# Substitutions in a minibinder against a Pseudomonas DUF4440 protein

The target is a DUF4440 domain-containing protein from Pseudomonas.

Target sequence: MTCAYRREIHHAHVAIRDWLAGDSRADALDALMARFAEDFSMVTPHGVVLDKTALGELFRSKGGTRPGLRIEIDGESLLASGVDGATLAYREIQSDAAGRSERLSTVVLHRDDEGRLYWRHLQETFCG

Starting minibinder: MLYPREEYRRRLAAAKRRRDGYAAEMKKYMPHGNGPQARMYVDYLRRFAEVVREIRRYERALAQ

The two are predicted to dock like this:
């Protein structure tokens, strides 16, 4: 069970990296957005609240803007779990030609009856 | 419906122009730390999120 949550966190960030770096197919944004619950919300590292629609429009505006982007995920920690999903913490390291950043994240993942995972809420905080 | 349909259409078009403008401004102020450009980026990101919600409201009103 924990393996599936870790796998989803990693796979979602591969999809995000590919999209932002311009290494995706034309339909990749729709597939990326399908990972998020319809009632998804997040708080960005600067404290801005986004819903699913705003996140989708933001990704659309940023597609291909970060060539060479690398994203590394580590430090996954299960904070809570149940039949309907889990809450995990993890670290995200981003780098490209312009620099490097680190953030600590908490994600709430929901799990449907078929075992599919959806991002319900994400909180991010910049390190340092 | 609070407004006539034609007023909603005008507001929707104006909101989309503002959304695209905020996106363009965000590209100018890419954050490199906690300096003045980071504050500008965050301000435009907040405005972007707000106008996206406004657009959804108008689209829902027009779909009824």
């Amino acid at each position: 069970m924990t393996c599936a949550y870790r796998r989803e966190i990693h796979h979602a960030h591969v999809a995000i990296r590919d999209w932002l770096a311009g290494d995706s197919r034309a339909d990749a944004l729709d597939a990326l957005m399908a990972r998020f619950a319809e009632d998804f919300s997040m708080v960005t590292p600067h404290g801005v609240v986004l819903d699913k629609t705003a996140l989708g429009e933001l990704f659309r505006s940023k597609g291909g803007t970060r060539p060479g982007l690398r994203i590394e995920i580590d430090g996954e920690s299960l904070l809570a779990s149940g039949v309907d999903g889990a809450t995990l913490a993890y670290r995200e390291i981003q780098s490209d030609a312009a620099g490097r950043s680190e953030r600590l994240s908490t994600v709430v993942l929901h799990r449907d009856d078929e075992g599919r995972l959806y991002w319900r809420h994400l909180q991010e905080t910049f390190c340092g | 419906m609070l407004y006539p349909r034609e007023e909603y259409r005008r507001r929707l078009a104006a909101a989309k122009r503002r959304r695209d403008g905020y996106a363009a401004e965000m590209k100018k102020y890419m954050p490199h730390g906690n300096g003045p450009q980071a504050r500008m980026y965050v301000d435009y990101l907040r405005r972007f999120a707000e106008v996206v919600r406004e657009i959804r409201r108008y689209e829902r009103a027009l779909a009824q």

All structures and effects on binding described here come from computation, not experiment.

(1) With A23T and A49Y, the variant is expected to be a weaker binder than the starting design, which remains the template. Binder A23 only grazes target S61, and A49 grazes target V49 and L50. The variant cannot be placed confidently; one or both sites may lack room for a larger residue.

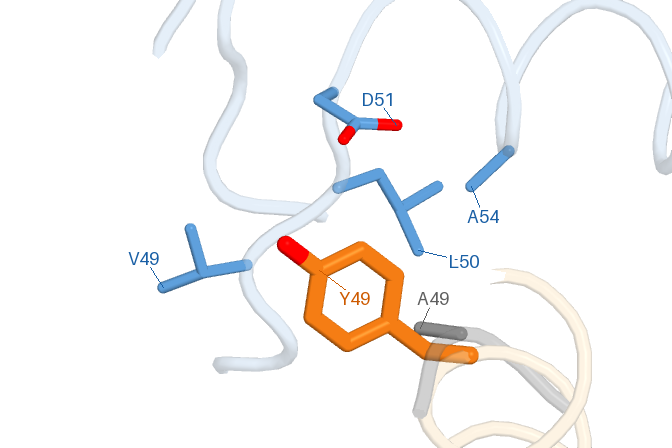
A49Y near target V49, L50, D51 and A54, with the old side chain gray, the new one orange and target residues blue. Throughout, dashed lines are the polar contacts of just the one model drawn; the text goes by what most predictions agree on, which may be fewer bonds.

(2) R46Y with F48W is expected to give a weaker binder. In the template's second helix, R46 rests on target V48, and F48 on target E57 and L58. The bulkier rings may fit poorly, but no reliable complex shows how.

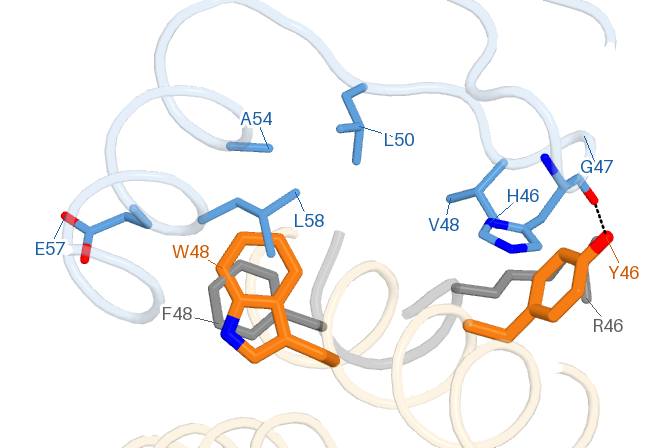
F48W and R46Y near target V48, E57 and L58.

(3) A weaker binder is expected from L45V with F48K. Template L45 lies against target V48 and shares target L58 with F48. The new arrangement is uncertain, but shortening one side chain and charging the other plausibly erodes this hydrophobic patch.

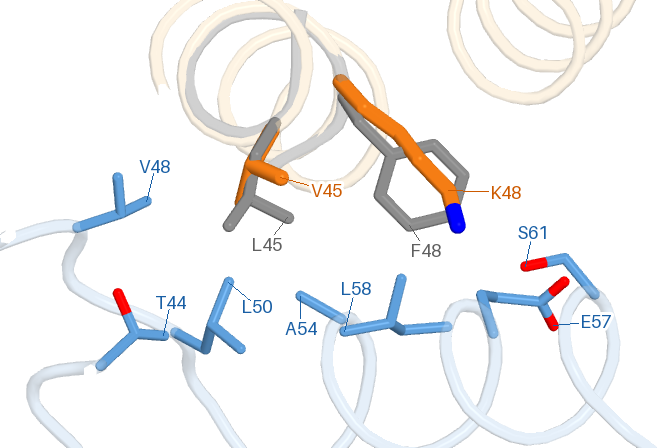
L45V and F48K, overlaid on the template pose, near target V48 and L58.

(4) The L45H, F48Y, R56K variant is expected to be a much weaker binder. Template R56 forms a salt bridge with target D51, which lysine could preserve. Although no dependable pose emerges, polar groups at hydrophobic positions 45 and 48 seem the likelier cause.

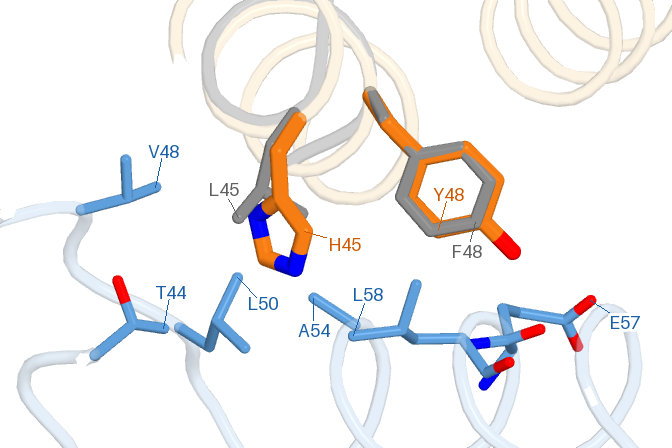
L45H and F48Y, overlaid on the template pose, near target V48, L50 and L58.

(5) P31E is expected to make a much stronger binder and enters the template. In the binder's loop, proline only brushes target H46, whereas glutamate makes a backbone hydrogen bond to it and lies against target F126. Removing the proline ring may let the loop settle closer.

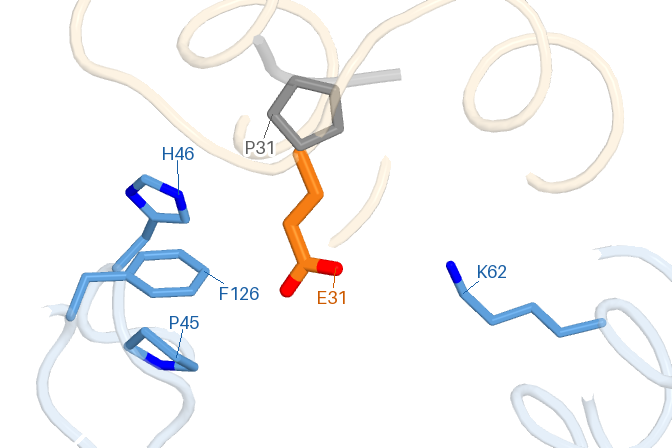
P31E near target P45, H46, K62 and F126.

(6) Together, F48L, A49R and R56M are expected to yield a much weaker binder. Template R56 pairs with target D51 and hydrogen-bonds to target T53, roles methionine cannot fill. Leucine offers target L58 less surface, and arginine may crowd target V49, L50 and A54, although the variant's placement is unresolved.

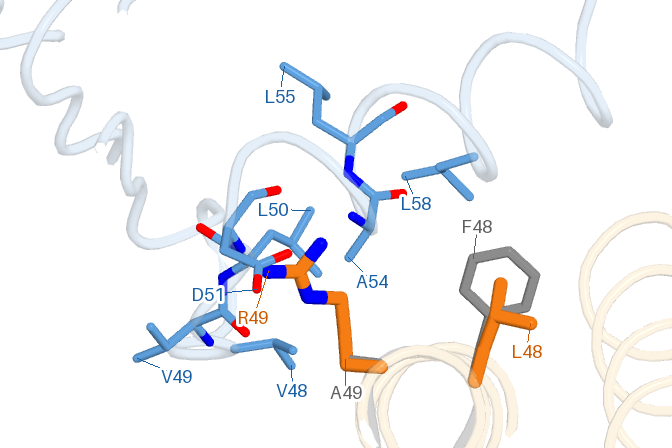
F48L and A49R, overlaid on the template pose, near target V49, L50, A54 and L58.

(7) With H32F, F48Y and R56W, a much weaker binder is expected. Template H32 sits against target S101 and F126, and F48 against target E57 and L58. Tryptophan cannot sustain the salt bridge to target D51, but the pose is unreliable and the effects cannot be separated.

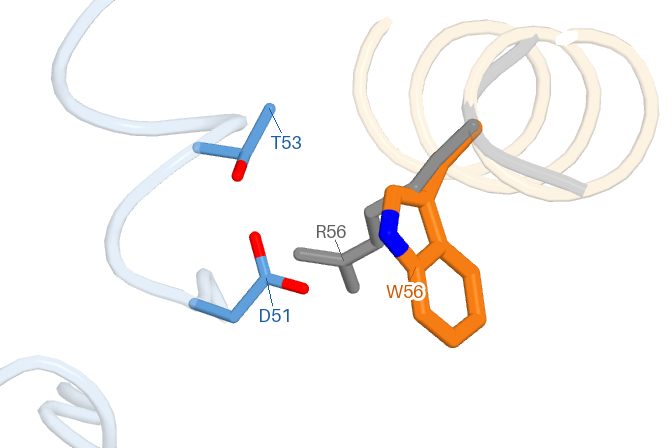
R56W, overlaid on the template pose, near target D51 and T53.

(8) The M30P, R56K variant is expected to be a stronger binder and becomes the template. Lysine keeps the salt bridge to target D51 and rests on target T53 instead of hydrogen-bonding to it. Position 30 makes no stable contact, though proline may stiffen the loop. Binder Y41 gains contact with target H46, while E31 leaves target F126. Neither substitution can be credited alone.

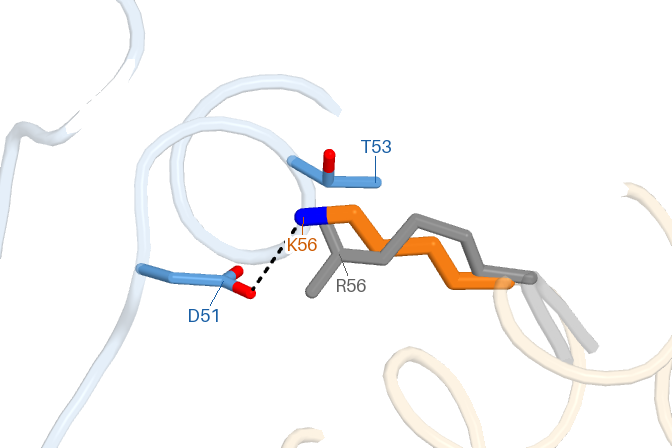
R56K near target D51 and T53.

(9) E31Y is expected to produce a much weaker binder. Tyrosine retains the backbone hydrogen bond to target H46 but loses the salt bridge that glutamate now makes with target K62, suggesting that the charge matters in this template.

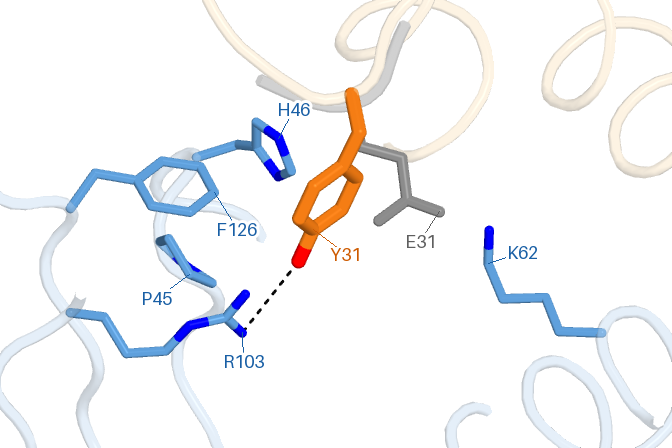
E31Y near target H46, K62, R103 and F126.

(10) Combining M26W, L45Q and F48Y is expected to give a much weaker binder. All three template residues converge on target L58. Added bulk and polarity probably disrupt this cluster, though the new contacts cannot be assigned.

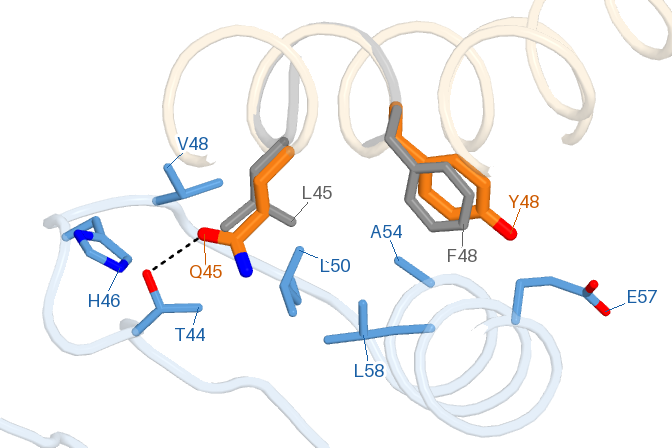
L45Q and F48Y near target V48, L50 and L58.

(11) For E31D, Y41F and L45H, the expectation is a much weaker binder. Both the shorter aspartate and the phenylalanine, which lacks a hydroxyl, stay on target H46 but lose their polar links to target K62. Binder H45 touches target L50 instead of L58. Binder H32 also leaves target S101, and any of these changes could contribute.

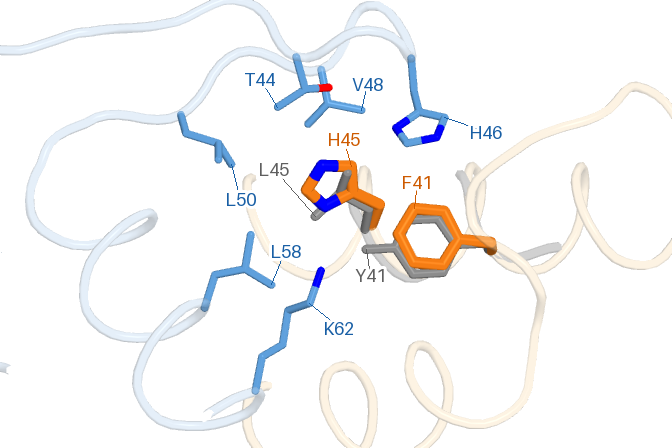
L45H and Y41F near target H46, L50, L58 and K62.

(12) R53Q is expected to make a stronger binder and is carried forward. Arginine scarcely reaches target V49, whereas glutamine hydrogen-bonds to target D51, already the partner of binder K56. The shorter amide appears better placed to meet this carboxylate.

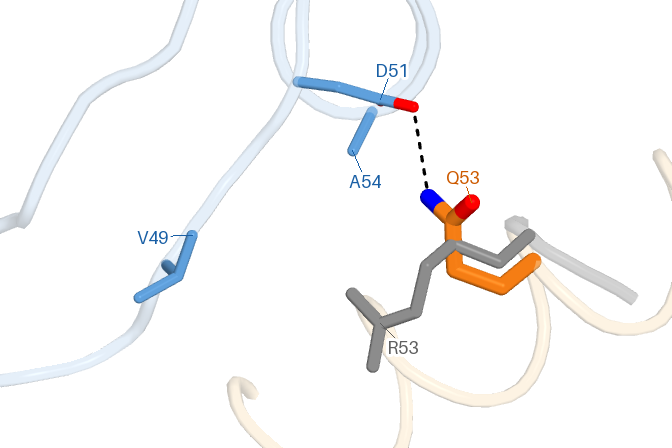
R53Q near target V49, D51 and A54.

(13) The K27L, Y29I, E31P variant is expected to be a comparable binder and is not retained. Binder position 27 trades a hydrogen bond to the target S61 backbone for contact with target T65, while position 29 has no stable partner. Proline meets target R66 instead of H46 and K62, and binder H32 moves from target S101 and F126 to D96, A98 and G99. These new contacts may offset the loss of glutamate.

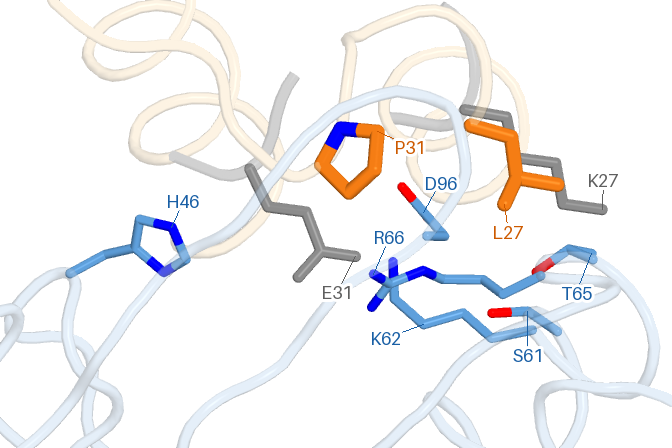
E31P and K27L near target H46, S61, T65 and R66.

(14) A weaker binder is expected from K56I. Isoleucine still touches target T53 but cannot pair with target D51, which points to the value of a positive charge here. Binder L45 also loses contact with target H46.

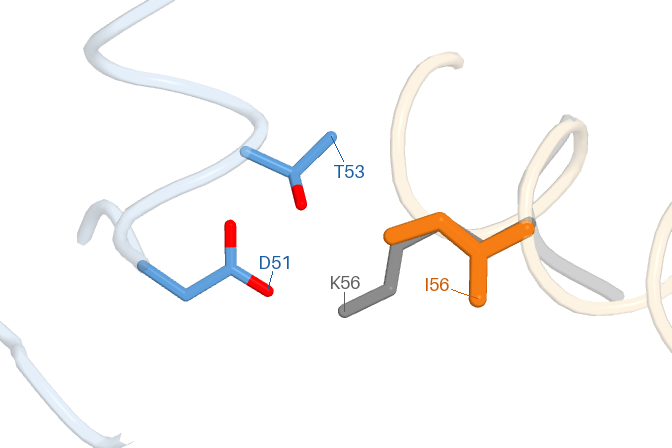
K56I near target D51 and T53.

(15) E31W, V42M and R46K together are expected to give a weaker binder. Tryptophan keeps the backbone bond to target H46 and spreads over target R66, Q94 and F126, but forfeits the salt bridge to target K62. Binder M42 stays on target H46, and K46 settles against target V48. The added packing apparently fails to replace the charge pair, though no substitution is isolated.

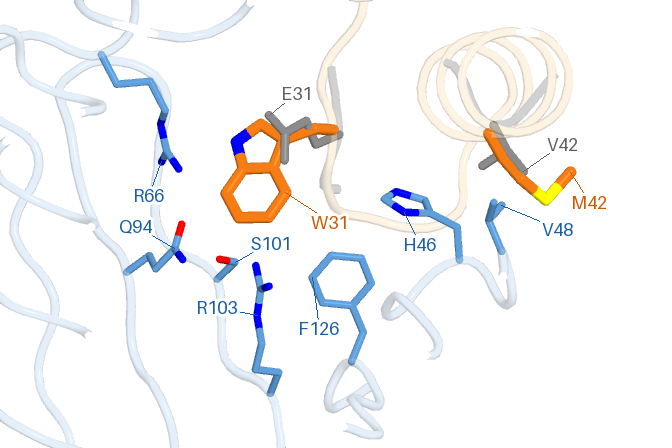
E31W and V42M near target H46, R66, Q94 and F126.

(16) With E25Q, the expected result is a similar binder, and the template is unchanged. Neither residue at this first-helix position engages the target steadily, which probably explains why the charge matters little.

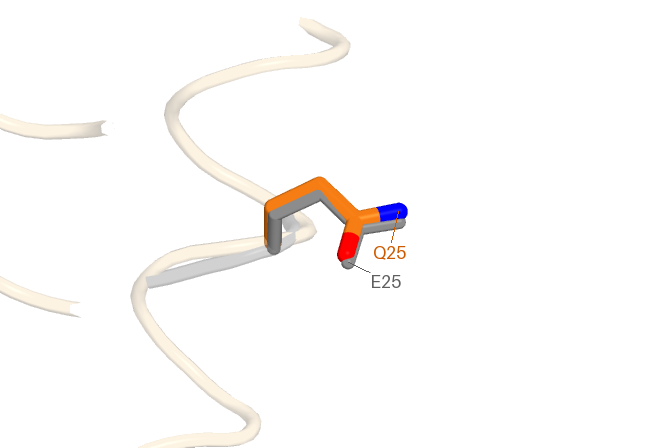
E25Q, with no target residue close enough to be drawn.

(17) The K27L, Y29R, V42A variant is expected to be a stronger binder and replaces the template. Leucine again exchanges the bond to target S61 for packing against target T65. Binder A42 still reaches target H46, and R29 has no stable partner. Elsewhere, binder E31 gains a salt bridge with target R103, and L45 reaches target T44. The smaller alanine may allow closer seating, but the gain belongs to the set.

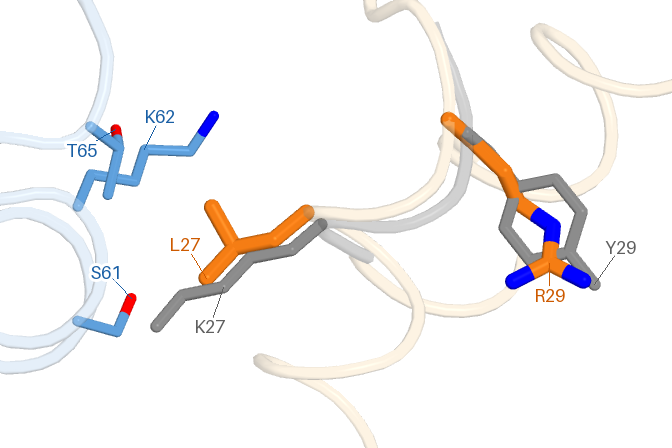
K27L and Y29R with target S61, K62 and T65.

(18) V52A is expected to yield a weaker binder. Valine spans target T53, A54 and E57, whereas alanine reaches only A54, so the branched side chain seems useful for covering this target helix.

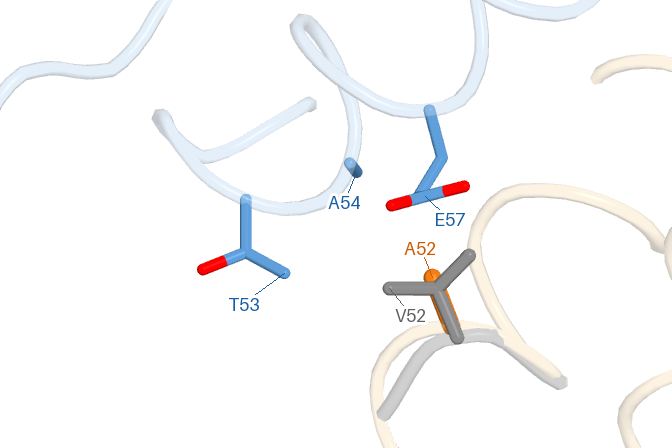
V52A near target T53, A54 and E57.

(19) With M26G, a weaker binder is expected. Methionine lies against target L58, while glycine merely grazes target K62, and binder L45 loses target H46. Glycine probably leaves a gap in the hydrophobic cluster and may loosen the first helix.

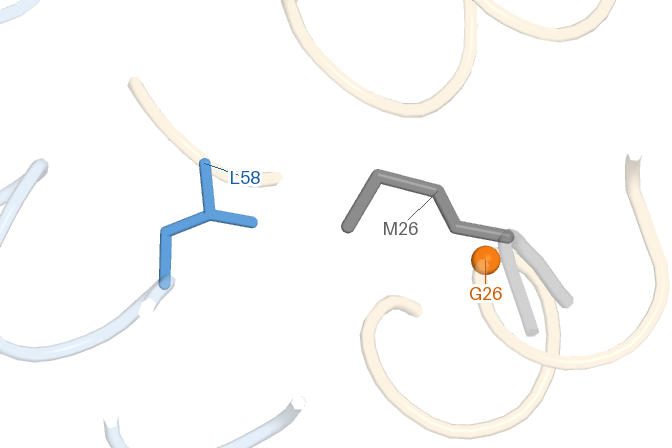
M26G near target L58.

Variant 17 is the best design overall and is expected to be a much stronger binder than the start. It carries K27L, Y29R, M30P, P31E, V42A, R53Q and R56K, and its interface is predicted with confidence.

Final minibinder: MLYPREEYRRRLAAAKRRRDGYAAEMLKRPEHGNGPQARMYADYLRRFAEVVQEIKRYERALAQ

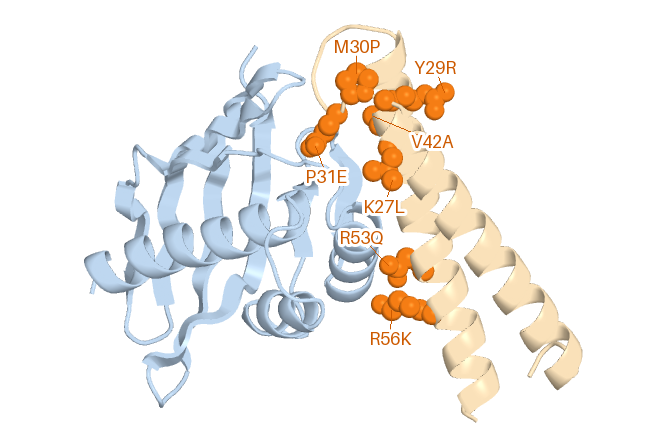
The final complex, with the target pale blue, the binder pale orange and side chains that differ from the start as orange spheres.

The predictions favor a hydrophobic center, with binder M26, L45 and F48 around target L58, L45 also covering target V48, and V52 against target T53, A54 and E57. Polar contacts surround it. Target D51 suits a positive residue at binder position 56 and glutamine at 53, while binder R19 pairs with target E57 and Y41 hydrogen-bonds to target K62. In the loop, the predictions favor glutamate at 31, which combines a backbone bond to target H46 with a salt bridge to target K62 or R103, beside H32 resting on target S101 and F126. Binder L27, R29, P30 and A42 are supported only in combination.

The predictions argue against trimming positions 26 or 52, removing the charge at 56, or placing an aromatic residue at 31. On the less direct evidence of combined substitutions, they also disfavor polar groups at 45 and 48 and bulky residues at 49.